# A minibinder against the tyrosine-bearing face of an IS200-like transposase

A tyrosine at the start of a helix marked this site on a bacterial IS200-like transposase, beside a sheet bearing histidines and lysines. The starting binder, 81 residues long, laid three strands across it. All structures and outcomes here were computed, and real binding may differ.

Target: MPYRLNPSYANQFYHIYNRGNNRENIFFESRNYLYFLQRLLEIFNNKIDLIAYCLMPNHYHLTVIPLNDGEIEKAMQKISTGYTRAINKSLNRTGHLFSGRYKSKLIPDDNYLIHLVRYIHLNPVRAGLVDRLEDWEFSSYRE

Starting binder: MTLDEQFRLIEERAALLVERFRRGELSDDEAERLIREVVRRIAAANGLSDQYTAYIFYDPGQGIWVVAVRLRDEYRYFDFR

Predicted structure:
Amino acid sequence: MPYRLNPSYANQFYHIYNRGNNRENIFFESRNYLYFLQRLLEIFNNKIDLIAYCLMPNHYHLTVIPLNDGEIEKAMQKISTGYTRAINKSLNRTGHLFSGRYKSKLIPDDNYLIHLVRYIHLNPVRAGLVDRLEDWEFSSYRE
Amino acid sequence: MTLDEQFRLIEERAALLVERFRRGELSDDEAERLIREVVRRIAAANGLSDQYTAYIFYDPGQGIWVVAVRLRDEYRYFDFR
Repeated sequence: MPYRLNPSYANQFYHIYNRGNNRENIFFESRNYLYFLQRLLEIFNNKIDLIAYCLMPNHYHLTVIPLNDGEIEKAMQKISTGYTRAINKSLNRTGHLFSGRYKSKLIPDDNYLIHLVRYIHLNPVRAGLVDRLEDWEFSSYRE
Repeated sequence: MTLDEQFRLIEERAALLVERFRRGELSDDEAERLIREVVRRIAAANGLSDQYTAYIFYDPGQGIWVVAVRLRDEYRYFDFR
């Protein structure tokens, strides 16, 4: 039997993450982070609730709730394609920006969700980018 | 086994599987599946087949495995660098 992809299910919590190809950066300057976040919010509008996020120079983490089955797949395809095109044009580059397809994991209960949200907000401190969680502009920690 | 002993065994077995992943012997999907099987087997051996969950992922950006386990009503979180 060929392996089937399982679609995302409405009203369940999902952890979405990806990284840059060859561990290279996917965000190069502040306007890149803001553009990615703007695209997320635009495409997610009335389809996916964004619960938490952290955008790191070479990877990102999101926690989300889709309002309908299959919304994550549609949204992330648009976001990844659009963002890659914008960055490639801006930096006069070609090829894949991301290492591969995003990862999506069902978060099975609230305790795992709470721990995961703490984990993703801590990433900038763990990476040595800032000393305090509130100092990383490109996460949902202050929100 | 007590719950603490079960969690300790899960951590020990998961650490060995993470090391195999680091040596390139397992893909991230294979390592996740094997760690999940460790949790299932230990829970089943201790009468908790219907009273456990696991949340396991590899963060490729940070290079960290996160292994979160519930046995009965207790949670443990293991990070492997």

That tyrosine was the target's Y112, followed along its helix by H115, L116 and Y119. Every mutation was made in the binder, and each mutant was compared with the reference, the best design up to that point.

## The strands over the target helix

The first mutant was V66W, in strand 2, where valine touched only target Y119. Predicted affinity increased, and it became the reference. Tryptophan also reached target H115 and L116, probably covering surface that valine was too small to bury.

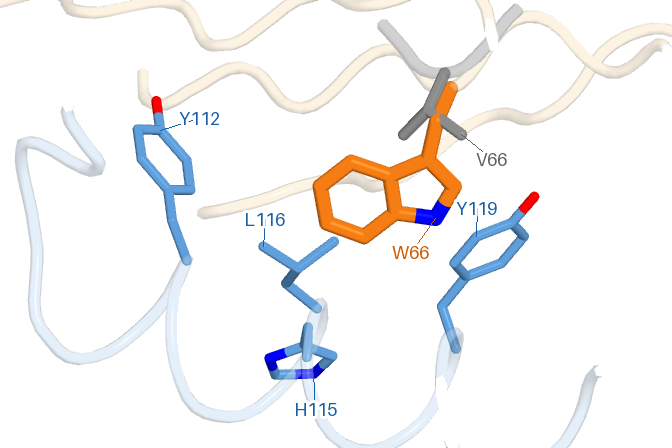
V66W with target Y112, H115, L116 and Y119 in blue, the old side chain in gray and the new one in orange. Each close-up shows one of several predicted models, with close polar atoms joined by dashes; only those that persist from model to model count as bonds in the text.

Y55R + W66Q changed that tryptophan and a strand 1 tyrosine that hydrogen-bonded to target H15 and lay against K105, I107, P108 and Y112. The mutant scored far below the reference and could not be placed reliably. Trading both rings for polar chains may have removed too much buried surface.

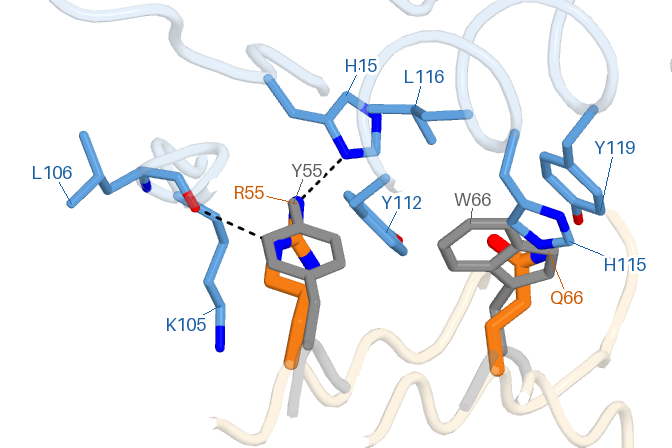
Y55R + W66Q near target H15, K105, Y112 and L116.

A54G + Y55I altered the same tyrosine and its neighbor, which only grazed target Y112. Predicted affinity fell sharply. Isoleucine kept target P108 and Y112 but lost H15, K105 and I107. Poorer filling was a likely cause, though glycine could also have loosened the strand.

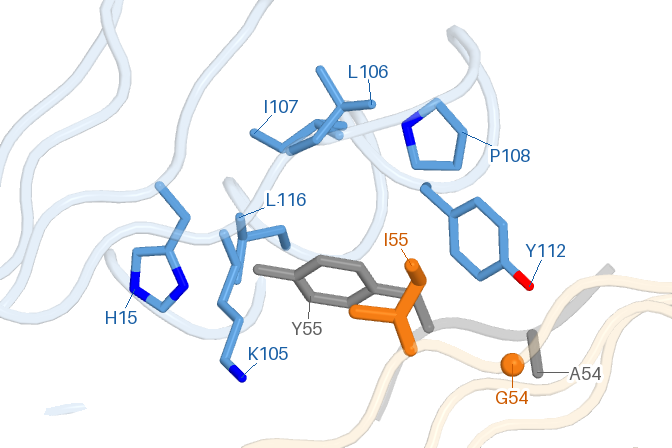
A54G + Y55I beside target H15, K105, P108 and Y112.

Y77F removed a hydroxyl from strand 3, where tyrosine hydrogen-bonded to target N111 and H115 and rested against Y112 and H115. The score was essentially unchanged, so the reference stayed. The ring kept its packing, suggesting that the lost hydrogen bonds contributed little.

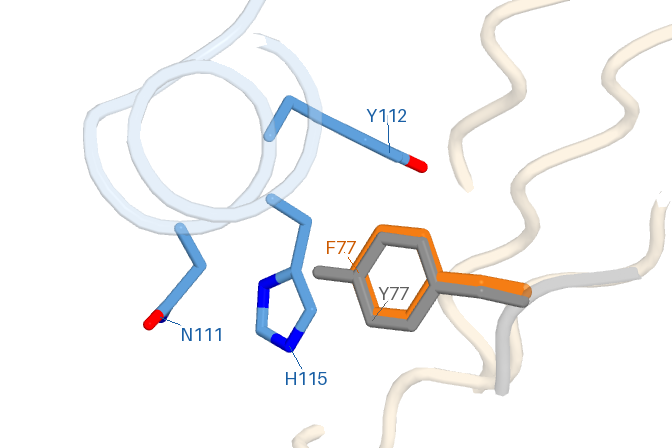
Y77F with target N111, Y112 and H115.

I64T replaced a strand 2 residue at the fringe of target Y119 and R126. It scored level with the reference and was not kept. Threonine hydrogen-bonded to Y119, perhaps only repaying the cost of shedding water.

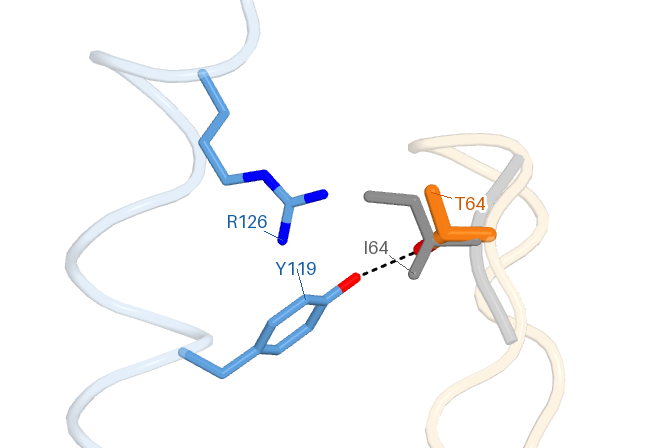
I64T near target Y119 and R126.

## The hairpin turn and its flanking strands

In Y58M + D59E + P60D + Y75I, binder Y58 had skimmed target Y17, D59 had hydrogen-bonded to target H61 and Y119, and P60 had leaned on target Y17 and R19. Binder Y75 had contacted target D109, N111 and Y112. Predicted affinity dropped steeply, with no dependable binding arrangement. A disturbed turn was plausible, but no single mutation could be blamed.

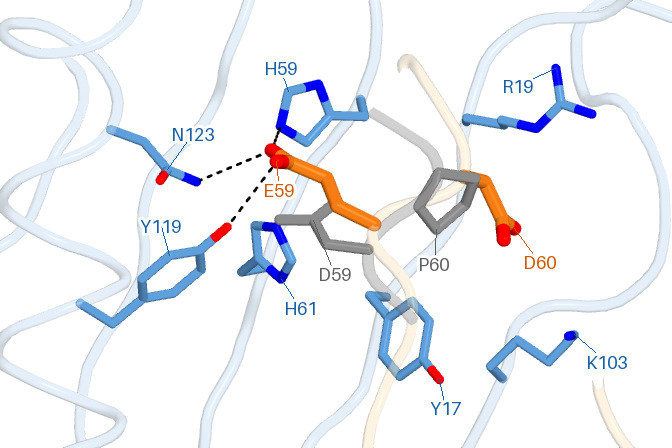
D59E + P60D near target Y17, R19, H61 and Y119.

D59Y + I64W + A68L + Y77Q enlarged the same aspartate, the fringe isoleucine and an alanine against target Y112, and replaced the ring beside target H115. This mutant scored far below the reference, its position on the target uncertain. The bulkier side chains may have crowded the interface.

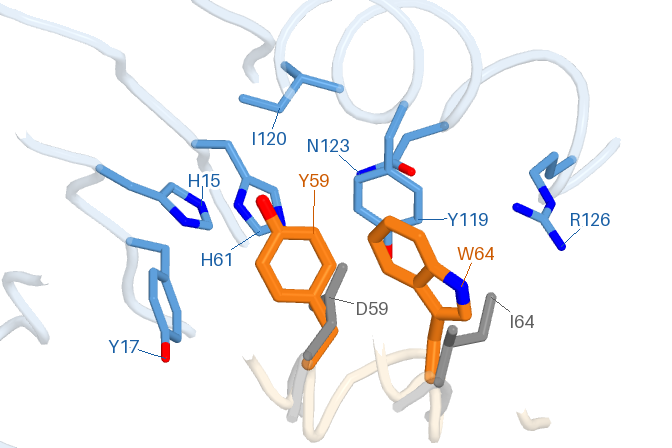
D59Y + I64W, laid onto the earlier design's pose, with target H61, Y119, N123 and R126.

I56L + Y77F paired the earlier hydroxyl removal with a strand 1 change at a residue scarcely reaching target K105. Predicted affinity held steady, and the reference remained. Leucine stayed peripheral and F77 still met target H115, again suggesting a dispensable hydroxyl.

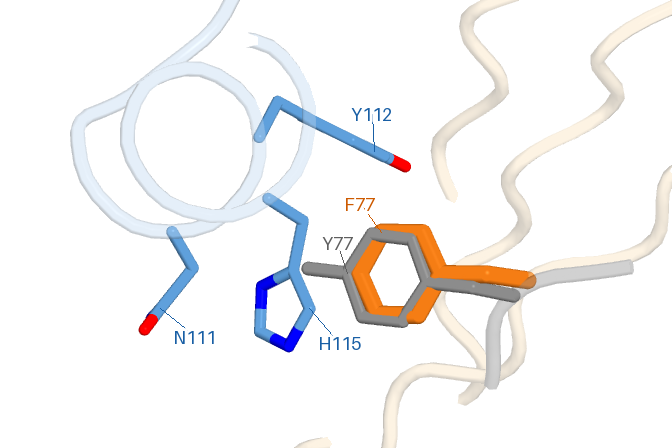
Y77F beside target N111, Y112 and H115.

F57V + W66V shrank the strand 1 ring spanning target H15, Y17, K105, L116 and Y119, and reversed the first mutation. Predicted affinity decreased greatly. V57 retained only target Y17, and V66 only Y119. The reversal was already expected to cost something, and the smaller residue at 57 probably added to the loss.

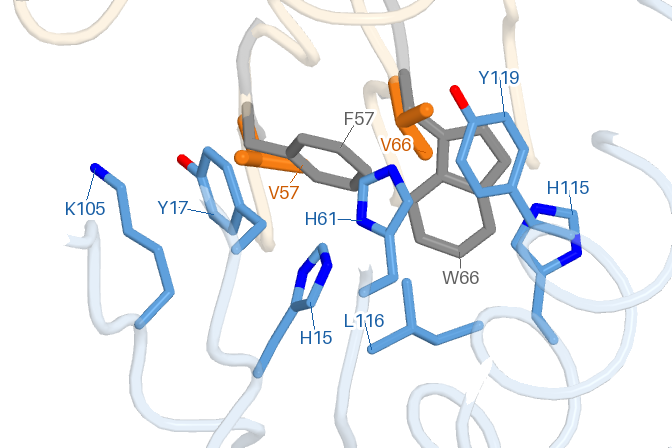
F57V + W66V among target H15, Y17, L116 and Y119.

## The central patch and its rim

D28E + Y55F + Q62M + D79E changed the tyrosine bonded to target H15, a loop glutamine contacting target H59 and N123, and the aspartates paired with target K103 and R126, respectively. The mutant scored above the reference and replaced it. F55 gave up the hydrogen bond but added target L106 and L116, while M62 extended to target R126 and A127. Both salt bridges survived, and E79 also touched target Y119. Broader nonpolar contact was a likely reason, although the credit could not be divided.

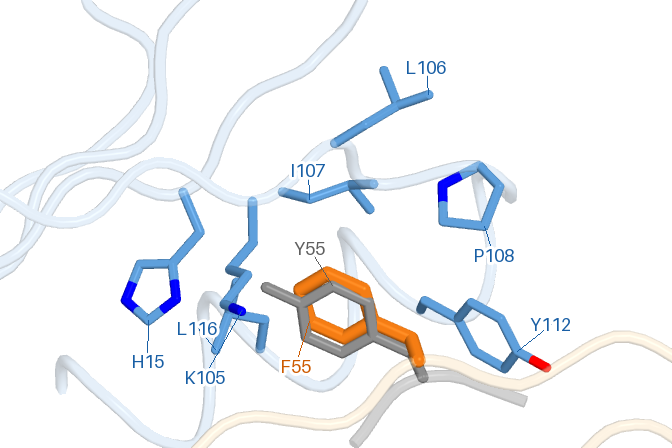
Y55F with target H15, L106, Y112 and L116.

F57L + A68P altered the ring between target Y17 and L116 and the alanine facing Y112. Predicted affinity decreased steeply. Leucine kept only target H15 and K105, while proline still touched Y112. Lost coverage could explain this, as could proline, which lacks the backbone NH used in strand pairing.

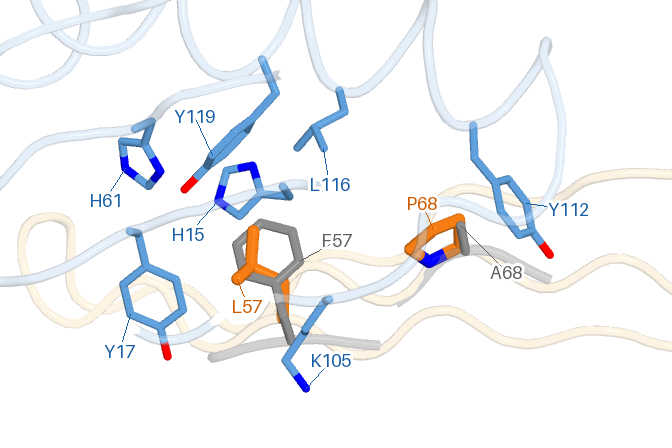
F57L + A68P near target H15, Y17, Y112 and L116.

P60E replaced the loop proline that sat against target Y17 and R19. It scored about even with the reference and was set aside. Glutamate formed salt bridges with target R19 and R23, but its Y17 contact vanished, as did that of binder F57 with target Y119. Gains and losses may have canceled.

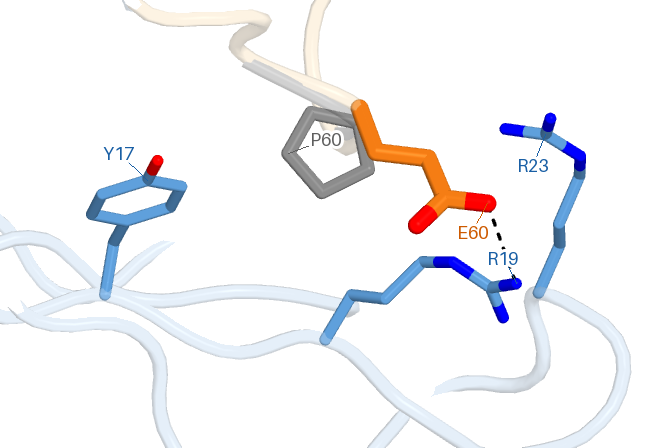
P60E with target Y17, R19 and R23.

A54S + A68G changed one alanine marginally near target P108 and Y112, and another directly against Y112. Predicted affinity rose, making this the reference. Both new residues made little contact, while binder Y77 exchanged its hydrogen bond to target H115 for one to the Y112 backbone. The contacts did not clearly explain the gain.

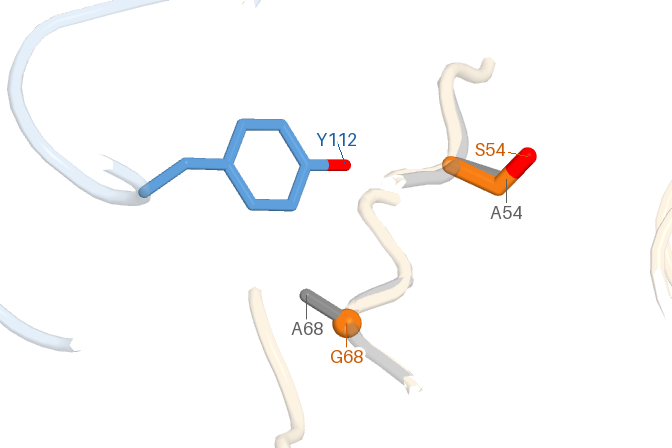
A54S + A68G around target Y112.

## Charges and contacts across the site

E32K reversed the charge of a helix 2 residue that formed a salt bridge with target K105. The mutant fell far below the reference, and no trustworthy complex emerged. A lysine facing target K105, with K103 nearby, probably turned attraction into repulsion.

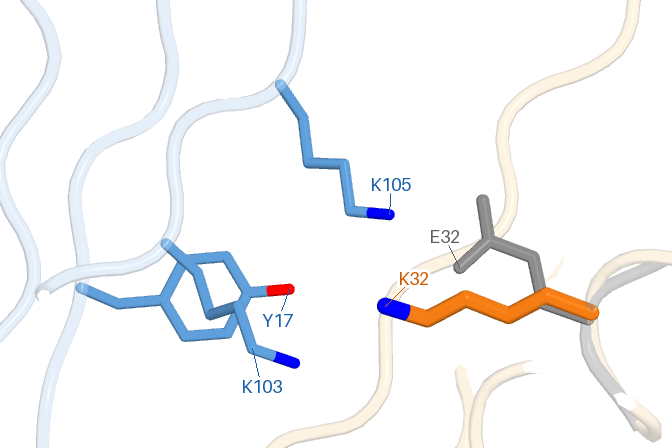
E32K, laid onto the earlier design's pose, near target Y17, K103 and K105.

I64V trimmed an isoleucine that by now rested against target Y119. Predicted affinity hardly moved, and the reference stood. Valine largely lost the contact, which, like the threonine result, suggested a tolerant position.

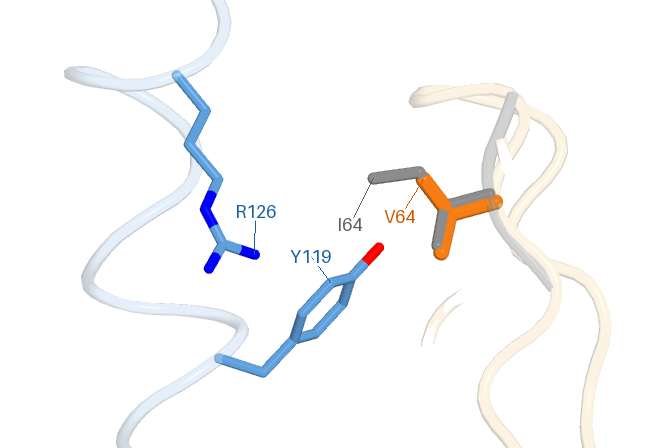
I64V beside target Y119 and R126.

F55L + D59S + G61L + R70K changed the ring over target K105 to P108 and the aspartate bonded to target H61 and Y119. It also changed a loop glycine near target N58 and H59, and an arginine linked to target Y112 by a backbone hydrogen bond. A large decrease in predicted affinity followed. L55 kept only target K105 and Y112, and S59 lost target H61. L61 gained target M56, N58 and H59, and K70 paired with target D109, but these additions apparently could not compensate.

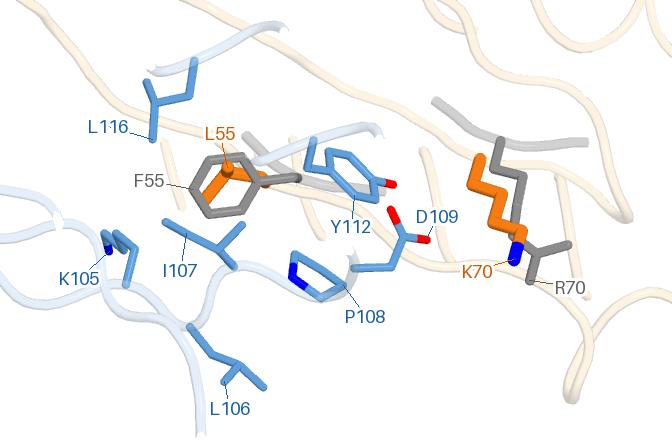
F55L + R70K with target K105, P108, D109 and Y112.

M62K replaced the methionine lying across target H59, N123, R126 and A127. It scored far below the reference. Lysine retained only N123. Since neutral glutamine had served here earlier, positive charge near target R126 was a likely problem, along with the lost packing.

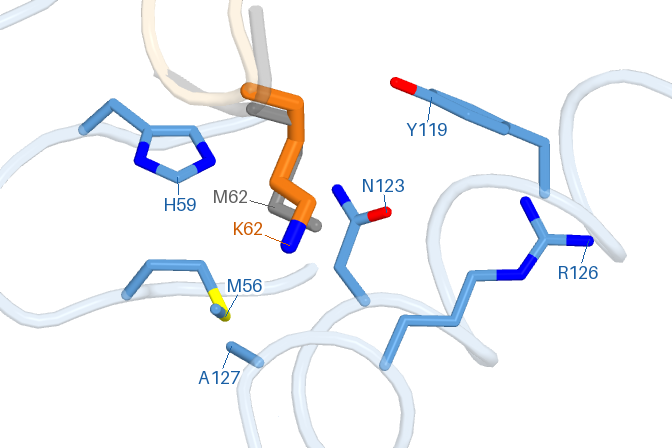
M62K near target H59, N123, R126 and A127.

F55A + F57L + R70H + Y75E removed both strand 1 rings, which together covered the target from H15 to Y119, plus the arginine bonded to target Y112 and the tyrosine bonded to target D109. Predicted affinity fell heavily. The binder shifted: A55 met target Y112 and H115, L57 only Y119, and E75 paired with target R118, while H70 lost the backbone bond. The rings had probably helped hold the binder in position.

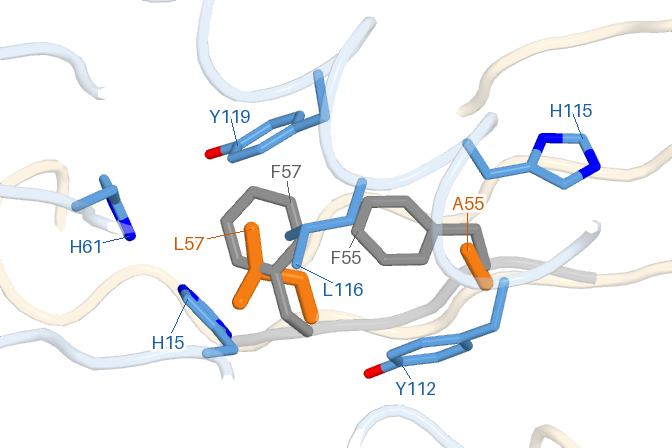
F55A + F57L, with the old binder laid onto the new pose, near target H15, Y112, L116 and Y119.

## The interface as a whole

The best design carried D28E + A54S + Y55F + Q62M + V66W + A68G + D79E. It scored far above the starting binder, with a confidently predicted interface.

Final binder: MTLDEQFRLIEERAALLVERFRRGELSEDEAERLIREVVRRIAAANGLSDQYTSFIFYDPGMGIWWVGVRLRDEYRYFEFR

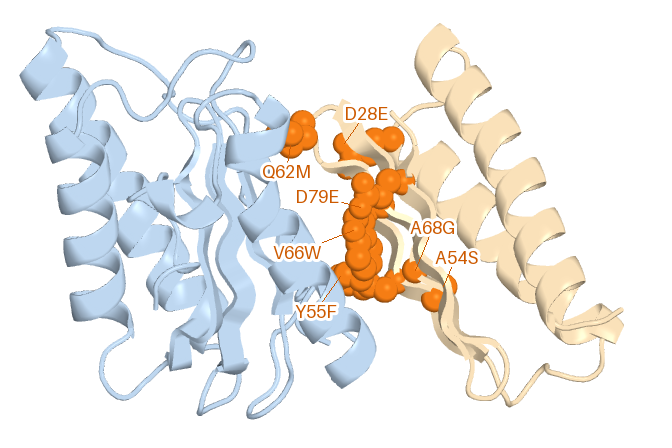
The final complex, with the target pale blue, the binder pale orange and side chains that differ from the start as orange spheres.

The predictions favored an aromatic center at binder positions 55, 57 and 66, covering target Y112, L116, Y119 and the adjoining sheet. Tryptophan at 66 was the only gain traced to a single mutation. Every mutant lacking a ring at 55 or 57 scored far lower, though each carried other changes.

Around that center, the favored design placed acids at binder 28, 32 and 79 against target K103, K105 and R126, with methionine at 62 and small residues at 54 and 68. It kept D59 bonded to target H61 and Y119, though that aspartate was never tested alone. Binder positions 60 and 64 and the hydroxyl at 77 tolerated change, and extra polar contacts at 60 or 64 brought no predicted gain. The predictions argued most clearly against lysine at 32 or 62 and against shrinking the central rings.